Designing a nanobody against a Sphingomonas ester cyclase

A protein surface that mixes hydrophobic and charged groups sets a binder two tasks: it must cover the nonpolar atoms closely, and it must leave each charge with either water or a partner. This site on an ester cyclase from Sphingomonas sp. is such a surface, with an alanine-rich helix lying among aromatic side chains, arginines and an aspartate. All structures and binding effects described here are computed predictions, and none has been measured.

Target sequence: MTSQTFRTAITLGLVLVLGGSAFAHADSRSDVAARNRATFALAVTIWESGDVARLADVIGDHYVGHTAAGDRDLAGLRARIAAFRAGLLEPRLTIIDQLSDGDRLATRLRAEGRDAATGAPVIMVGLNISRFEQGRVVEEWPVWERVPAAR

Starting nanobody: QVQLVESGGGSVQAGGSLRLSCAASGNIGNLVIMGWFRQGPGKEREGVASINTFLSTRYYTDSVKGRFTISQDNAKNTIYLQMNSLKPEDTAMYFCAGSTDEGAKYFDPEDFDYWGRGTQVTVSS

Predicted complex (target, then binder):
């Protein structure tokens, strides 16, 4: 093993050629996670605002939401957002915690507001796994639970 | 395609109780509101109670507040209507209804896409 070959491989090729693929792959994963987190944050703002015309910016063409009640499509997601907005005064949706792994996010969520008919507090907690393609959500697995009123 | 099946209707004396059930099946992941409507003899169909399926917020018409309770069991895809202190004027065909409409109102029957066949409730004096 010659010192010249080792240094040359590290200097010219091993880091850049093999390390370049590793760098590109690692940077690509970091860029993917950041892009997907930004997409999810935008989706949260759409939920709060009710601007469902902007869903195409965050939701992919073949979207499926897998819920305990069955699968929903994009039209069902639009209806869910509208029902969230119609049911609450001052609706707020907050990302509490979030983990990334590859093309997936696991997100812990809190939804809150006041019941639009009674003014009483409404608090929901949620967990959601979302899968992304090209920076848009194509699948998700939400689970939500109503928090009982404090008393 | 969504199917809604009511059960639990029957005859009862005034002051009695009944519990209605509505089981939902099919592609029900898009339902955002479910509820109960009723139609008495010679009357138009009217809302009774509704539930927002996401928030679990519940809504009642004034004539049934304090006497009727709507609830849901998400594991069974079923909503219930507990009817207490029944009166003769509660006599009606009771219909389960569901909406996938993003603009749906809680008690406007035109906003509900899916309907059960109904179950008769008869309250005698």
């Amino acid at each position: 093993m010659t010192s010249q070959t080792f240094r040359t491989a590290i200097t010219l090729g091993l880091v850049l050629v093999l390390g370049g693929s590793a760098f590109a792959h690692a940077d690509s994963r970091s860029d993917v996670a950041a892009r997907n987190r930004a997409t999810f944050a935008l989706a949260v703002t759409i939920w709060e605002s009710g601007d469902v015309a902007r869903l195409a910016d965050v939701i992919g063409d073949h979207y499926v939401g897998h819920t305990a009640a069955g699968d929903r499509d994009l039209a069902g997601l639009r209806a869910r957002i509208a029902a969230f907005r119609a049911g609450l005064l001052e609706p707020r949706l907050t990302i509490i915690d979030q983990l990334s792994d590859g093309d997936r996010l696991a997100t812990r969520l809190r939804a809150e507001g006041r019941d639009a008919a009674t003014g009483a507090p409404v608090i929901m907690v949620g967990l959601n796994i979302s899968r992304f393609e090209q920076g848009r959500v194509v699948e998700e697995w939400p689970v939500w639970e109503r928090v009982p009123a404090a008393r | 395609q969504v199917q809604l099946v009511e059960s639990g209707g029957g005859s009862v004396q005034a002051g009695g109780s009944l519990r209605l059930s509505c089981a939902a099946s099919g592609n029900i992941g898009n339902l955002v509101i479910m509820g109960w409507f009723r139609q008495g003899p010679g009357k138009e169909r009217e809302g009774v109670a509704s539930i927002n399926t996401f928030l679990s917020t519940r809504y009642y018409t004034d004539s049934v507040k304090g006497r009727f309770t709507i609830s849901q069991d998400n594991a069974k895809n079923t909503i219930y209507l507990q009817m207490n202190s029944l009166k003769p004027e509660d006599t009606a065909m009771y219909f389960c209804a569901g909406s996938t409409d993003e603009g749906a109102k809680y008690f406007d029957p035109e906003d509900f896409d899916y309907w059960g066949r109904g179950t008769q409730v008869t309250v005698s004096s």

Residues are numbered sequentially along each chain, not by an antibody scheme. In the nanobody's first binding loop, CDR1, I28 rests on target A69, N30 hydrogen-bonds to target D73, and V32 lies against the helix. CDR2 meets the target through N52, F54, L55, T57 and Y59, and CDR3 through E102. Each round makes replacements in the incumbent, the best design so far, and is judged against it. Replacements are always in the binder.

Round 1 makes G29R and V32E, and predicted binding is weaker. Binder V32 had rested against target A79, R80 and A83. The glutamate forms a salt bridge with target R80, but in a different pose, and the new arginine finds no lasting partner where glycine had skimmed the target loop around A69. The salt bridge may not repay the lost nonpolar contact. The starting design remains the incumbent.

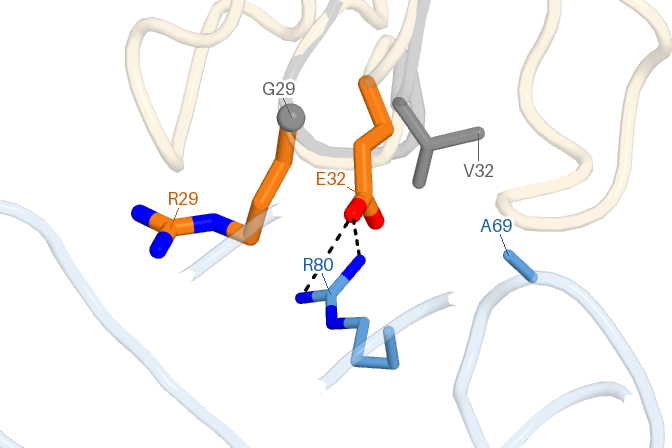
V32E and G29R near target A69 and R80, with the old binder laid onto the new pose, old side chains in gray, new ones in orange and target residues in blue. Here and below, any dashes link polar atoms that lie close in one sampled model; the text goes by what most predictions agree on, which may be fewer bonds.

Round 2 combines L31Y, F54L and L55F, which are predicted to weaken binding greatly. Binder L31 only grazed target R80, but F54 nestled among target R80, F84, M124 and W144, and L55 lay against target F84, G87 and L88. The variant cannot be placed reliably on the target. Swapping phenylalanine and leucine preserves their combined hydrophobicity, so shape may matter at each position, although the tyrosine could also be responsible.

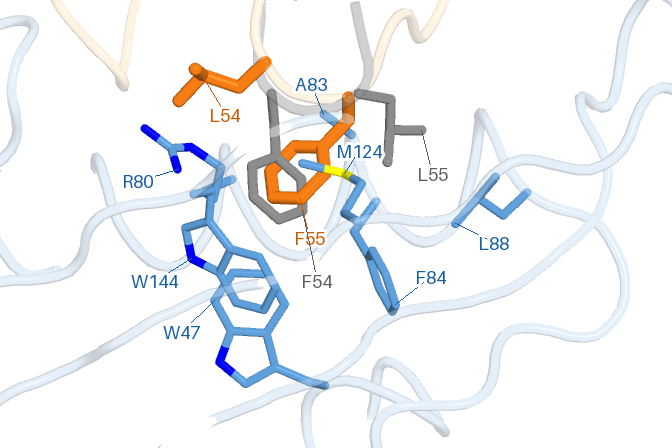
L55F and F54L with target residues including R80, F84, L88 and W144.

With I28V, T57D and Y59H in round 3, predicted binding is much weaker. The original side chains touched target A69, D115 and A117, respectively, and no dependable pose emerges to show what the new ones do. One plausible cost is that aspartate at binder position 57 brings a negative charge beside that of target D115.

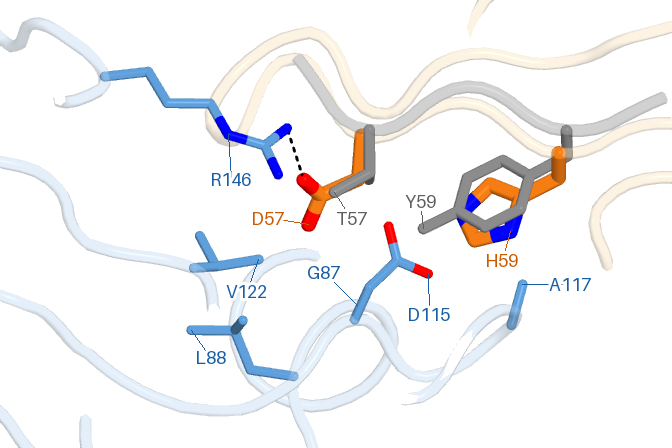
T57D and Y59H with target D115, A117, V122 and R146.

Round 4 pairs N52S with F54W and is predicted to impair binding severely. Binder N52 had hydrogen-bonded to the backbone of target A83, and the shorter serine may not reach it. Tryptophan, meanwhile, may be too bulky for the space by target F84 and W144. The variant's placement is too uncertain to test either idea.

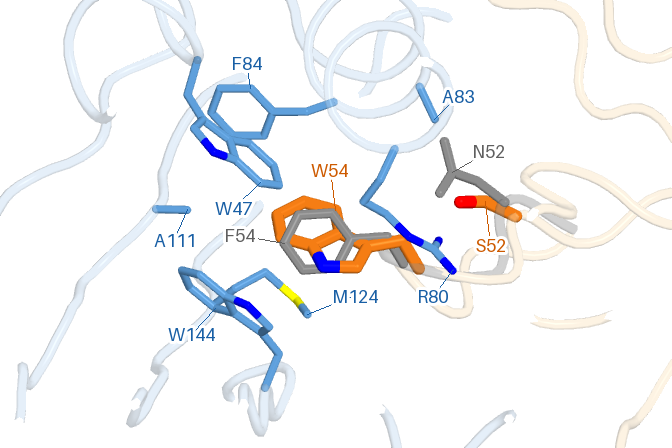
F54W and N52S with target R80, A83, F84 and W144.

In round 5, F54I, L55M and T100V make predicted binding far weaker. Binder T100 had only brushed target A79, whereas the other two residues covered the hydrophobic patch around target F84. No convincing complex results. Trading a flat ring for a branched side chain, and leucine for the more flexible methionine, may spoil the fit even though both positions stay nonpolar.

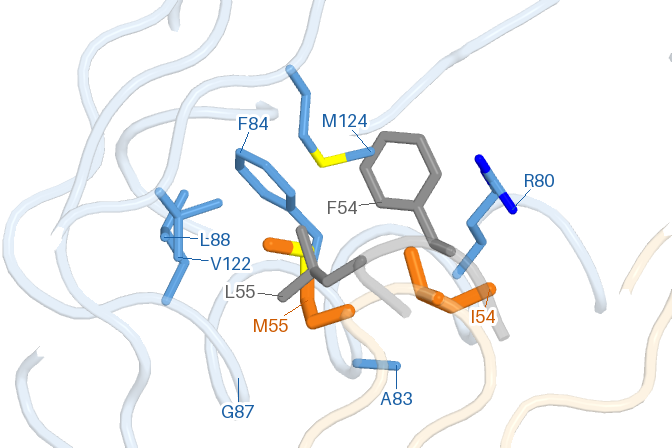
L55M and F54I with target F84, G87, L88 and M124.

Round 6 introduces L55W and T57Y, a pair predicted to weaken binding sharply. Large aromatic groups replace a leucine that lay against target G87 and L88 and a threonine beside target D115. Crowding is a reasonable guess, and might disturb the hydrogen bond from the binder's backbone at 55 to target R146, but there is no trustworthy pose to inspect.

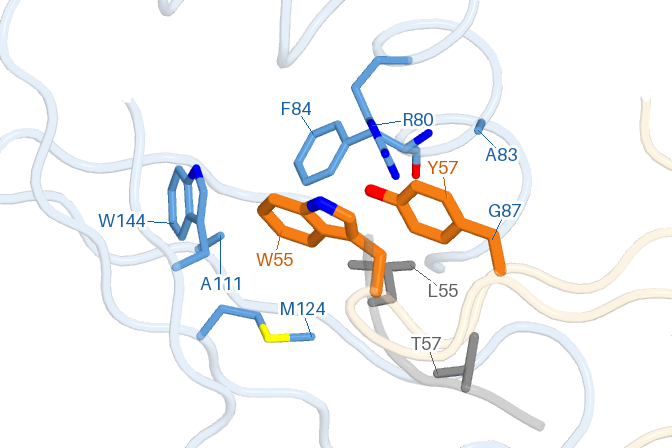
L55W and T57Y with target F84, G87, M124 and W144.

Round 7 tries L55D and E102H, and predicted binding is much weaker. Binder E102 had leaned on target R78, A79 and A82, and histidine removes its negative charge near that arginine. Aspartate at 55 would bring a charge against target F84 and L88, where shedding its water should be costly. The variant has no well-defined position on the target.

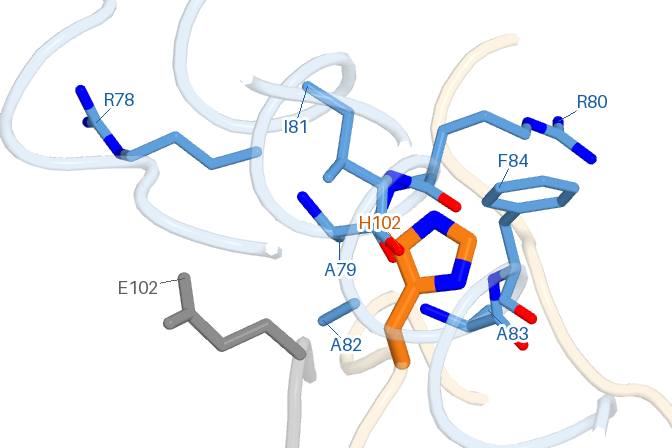
E102H, with the variant laid onto the earlier pose, near target R78, A79 and A82.

The round 8 replacements, V32G, L55K and Y106M, are predicted to impair binding heavily. Glycine removes the side chain that covered target A79 and A83, and lysine puts a positive charge where leucine met nonpolar surface. Binder Y106 had only glancing contact with target A86 and G87, so the other two seem likelier causes, though no reliable pose confirms this. The starting design is still the incumbent.

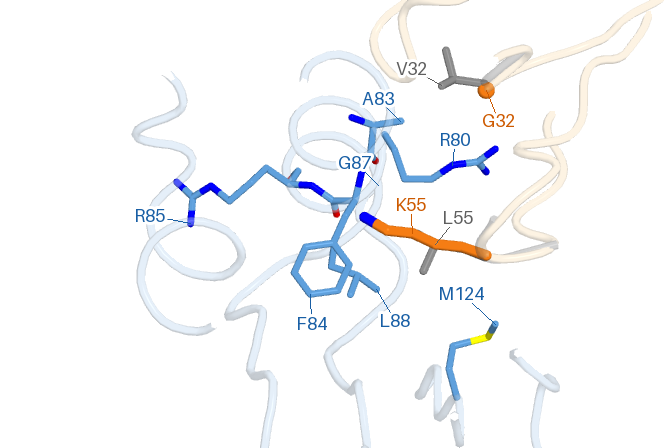
L55K and V32G, with the variant laid onto the earlier pose, near target R80, A83, F84 and L88.

Round 9 pairs N30T with A104V and is predicted to strengthen binding. Binder N30 had touched target R72 and G76 and hydrogen-bonded to target D73, while the threonine merely grazes target A75 and A79. Position 104 has no lasting contact before or after.

The pose shifts, however. Binder V32 gains target A82, F54 gains target A83, and the backbone of binder T53 now hydrogen-bonds to target R80. In exchange, I28 leaves target A69, V32 leaves target R80 and F54 leaves target M124. Releasing the asparagine's hydrogen bonds may let the nanobody settle better on the helix, but the two replacements cannot be separated. Both enter the new incumbent.

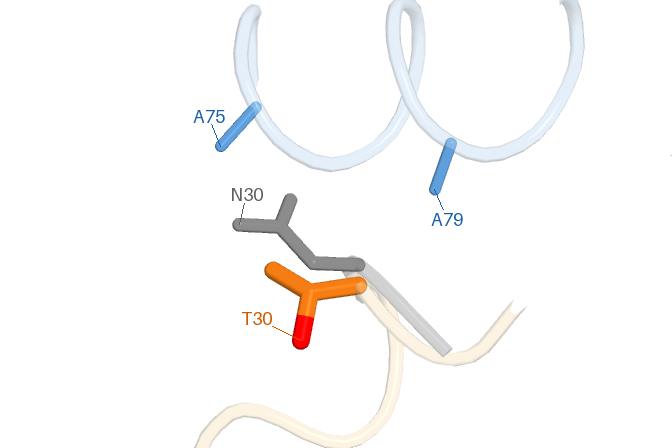
N30T, with the old binder laid onto the new pose, near target A75 and A79.

Round 10 makes V32I and N52L, and predicted binding is far weaker. Binder V32 had covered target A79, A82 and A83, while N52 both touched target A83 and hydrogen-bonded to its backbone. Leucine is close to asparagine in size, but its side chain cannot make that bond. This may be the cost, although without a credible pose the pair leaves the cause open.

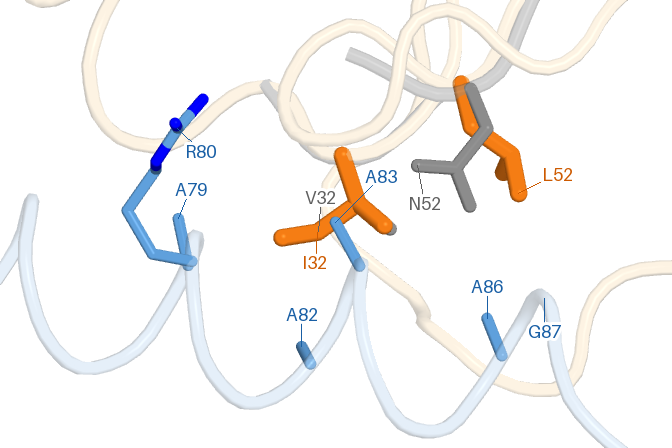
V32I and N52L, with the variant laid onto the earlier pose, near target A79, A82 and A83.

In round 11, T57S and Y106I are predicted to improve binding. In the incumbent, binder T57 rested on target V122 and Y106 on target A117. The serine instead hydrogen-bonds to target R146, and the isoleucine makes no persistent contact. Losing threonine's methyl group may free the hydroxyl to face the arginine, though position 106 could contribute indirectly. Both replacements are carried forward.

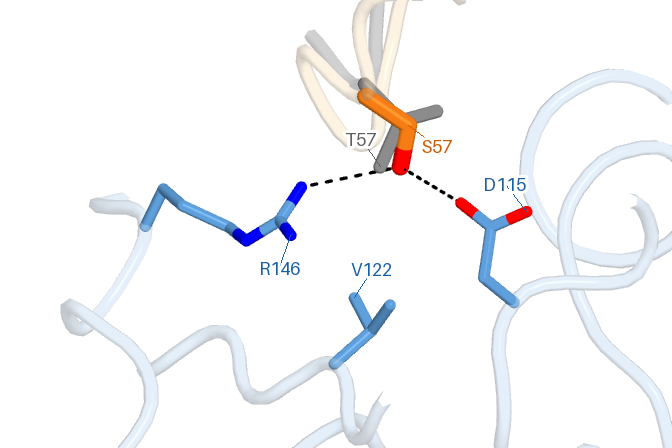
T57S with target D115, V122 and R146.

Round 12 brings T30M and T53Y, which are predicted to weaken binding greatly. Methionine brushes target A79 much as threonine did, and the binder's backbone at 53 keeps its hydrogen bond to target R80. The contacts do not explain so large a loss, and the incumbent stays.

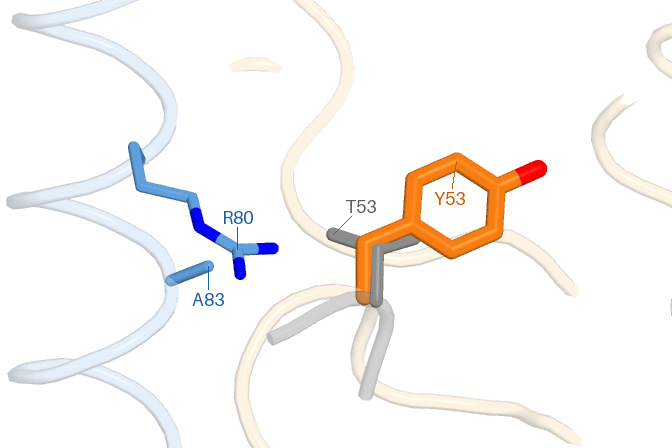
T53Y with target R80 and A83.

With G29H, T53E and F54Y in round 13, predicted binding is much weaker. Binder G29 had skimmed target G76 and A79, T53 had bonded through its backbone to target R80, and F54 had sat among target W47, R80, A83, F84 and W144. The variant finds no dependable placement. Tyrosine might bury a hydroxyl without a partner, but the added bulk at 29 or charge at 53 could matter as much.

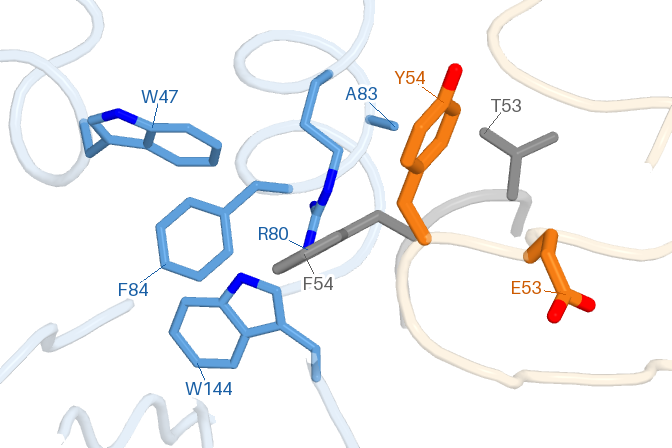
F54Y and T53E with target W47, R80, A83, F84 and W144.

Round 14 combines V32Q, T53Y and L55M and is predicted to impair binding severely. Glutamine offers a polar amide to the target alanines that valine covered, and methionine alters the shape presented to target G87 and L88. Whether the backbone bond from 53 to target R80 survives is unclear, since the pose is uncertain. T53Y and L55M have each appeared in an earlier loss, but never alone.

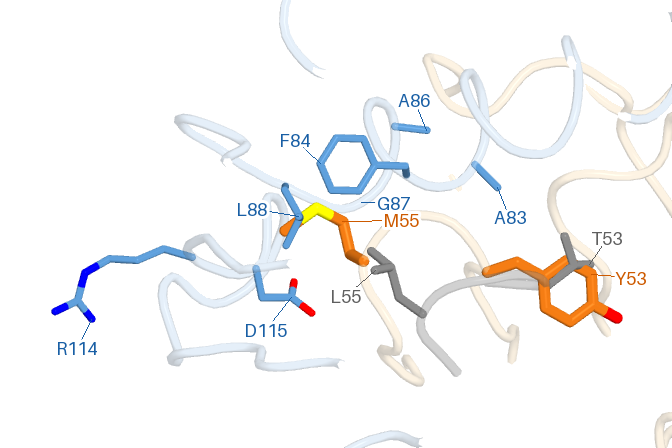
L55M and T53Y, with the variant laid onto the earlier pose, near target A83, F84, G87 and L88.

In round 15, G29L and S57G leave predicted binding far weaker. Glycine at 57 removes the hydroxyl available to target R146, while leucine at 29 adds bulk where glycine lay close to target G76 and A79. Either change could also alter its loop's shape, and no reliable complex is available to distinguish them. The round 11 design remains the incumbent.

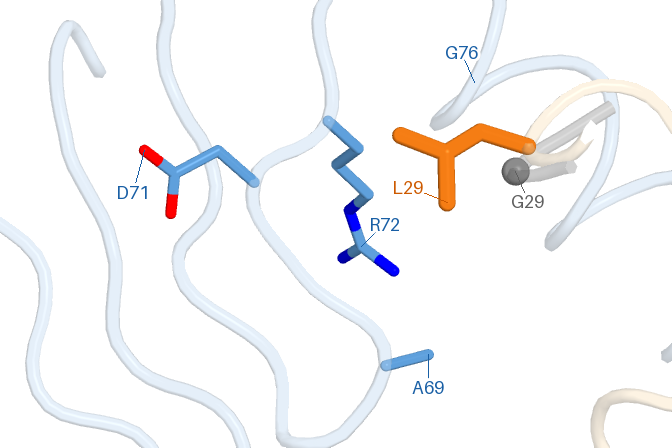
G29L with target A69, D71, R72 and G76.

Round 16 tries V32I, D101N and E102P, and predicted binding is stronger. Isoleucine covers target A79, A82 and A83, as valine did, with a slightly larger side chain. Position 101 has no stable contact in either form. Binder E102 had lain against target A82, R85 and A86 and formed a salt bridge with that arginine, whereas proline only grazes the alanines. Elsewhere, binder F54 regains target M124, the binder's framework residue N74 meets target A69, and T53 loses its backbone bond to target R80.

Fuller nonpolar contact, or a CDR3 stiffened by proline, may outweigh the lost polar bonds. Because V32I is tolerated here, N52L becomes the likelier culprit in round 10. All three replacements join the incumbent.

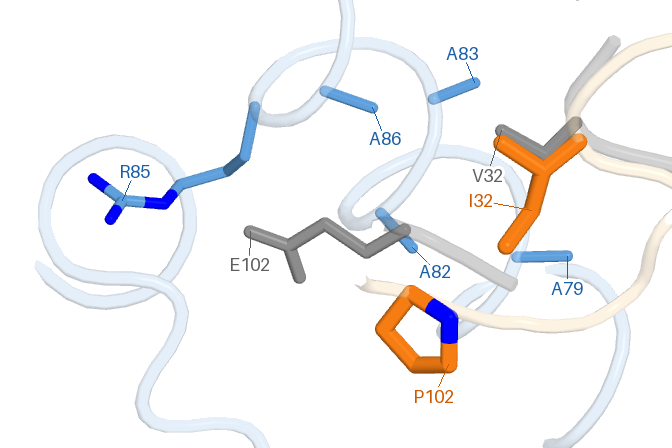
V32I and E102P with target A79, A82, A83, R85 and A86.

Round 17 makes S56G and F112Y, and predicted binding is essentially unchanged. Binder position 56 lightly touches target R146 as either serine or glycine, and neither aromatic residue at 112 engages the target steadily, which fits a neutral result. The replacements are not kept.

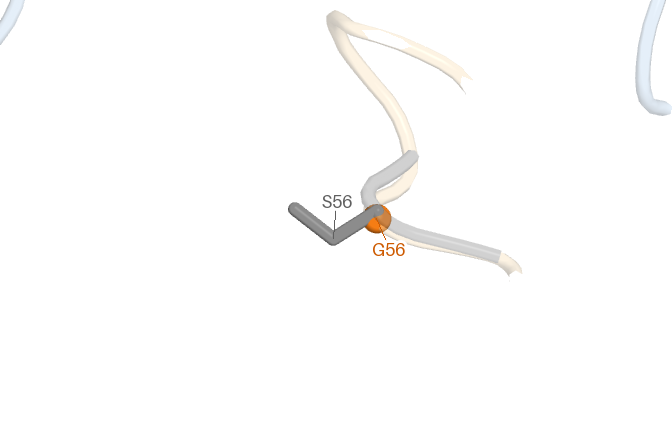
S56G, with no target residue close enough to be drawn.

The best design overall is the one from round 16, carrying N30T, V32I, T57S, D101N, E102P, A104V and Y106I. Its predicted binding is far stronger than that of the starting nanobody, and its interface is modelled with confidence.

Final sequence: QVQLVESGGGSVQAGGSLRLSCAASGNIGTLIIMGWFRQGPGKEREGVASINTFLSSRYYTDSVKGRFTISQDNAKNTIYLQMNSLKPEDTAMYFCAGSTNPGVKIFDPEDFDYWGRGTQVTVSS

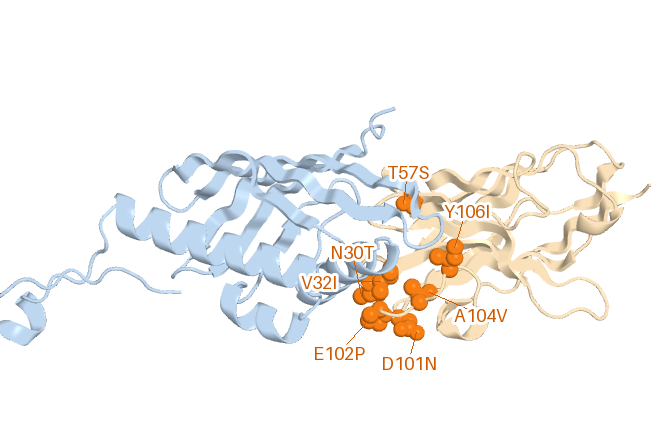
The whole final complex, with the target in pale blue, the binder in pale orange and the side chains that differ from the start as orange spheres.

The predictions favor a binder whose CDR2 fits the target's hydrophobic patch closely. Binder F54 sits among target W47, R80, A83, F84, M124 and W144, while L55 covers target F84, G87 and L88 and offers its backbone to target R146. Beside them, binder position 32 suits a branched nonpolar side chain, isoleucine or valine, over the helix alanines. Polar groups surround this core: binder N52 hydrogen-bonds to the backbone of target A83, the small S57 to target R146, and Y59 to target D115 while also resting on target A117.

The predictions argue against changing the size, shape or charge of binder positions 54 and 55, since every variant that did so fared much worse. They also discourage glycine or a polar residue at 32, losing the amide at 52, larger side chains at 29 or 53, and aspartate, tyrosine or glycine at 57. Each warning is an inference, because every replacement came with others. A salt bridge to the helix arginines appears neither sufficient nor necessary, and what the predictions favor instead is close nonpolar fit bordered by well-placed hydrogen bonds.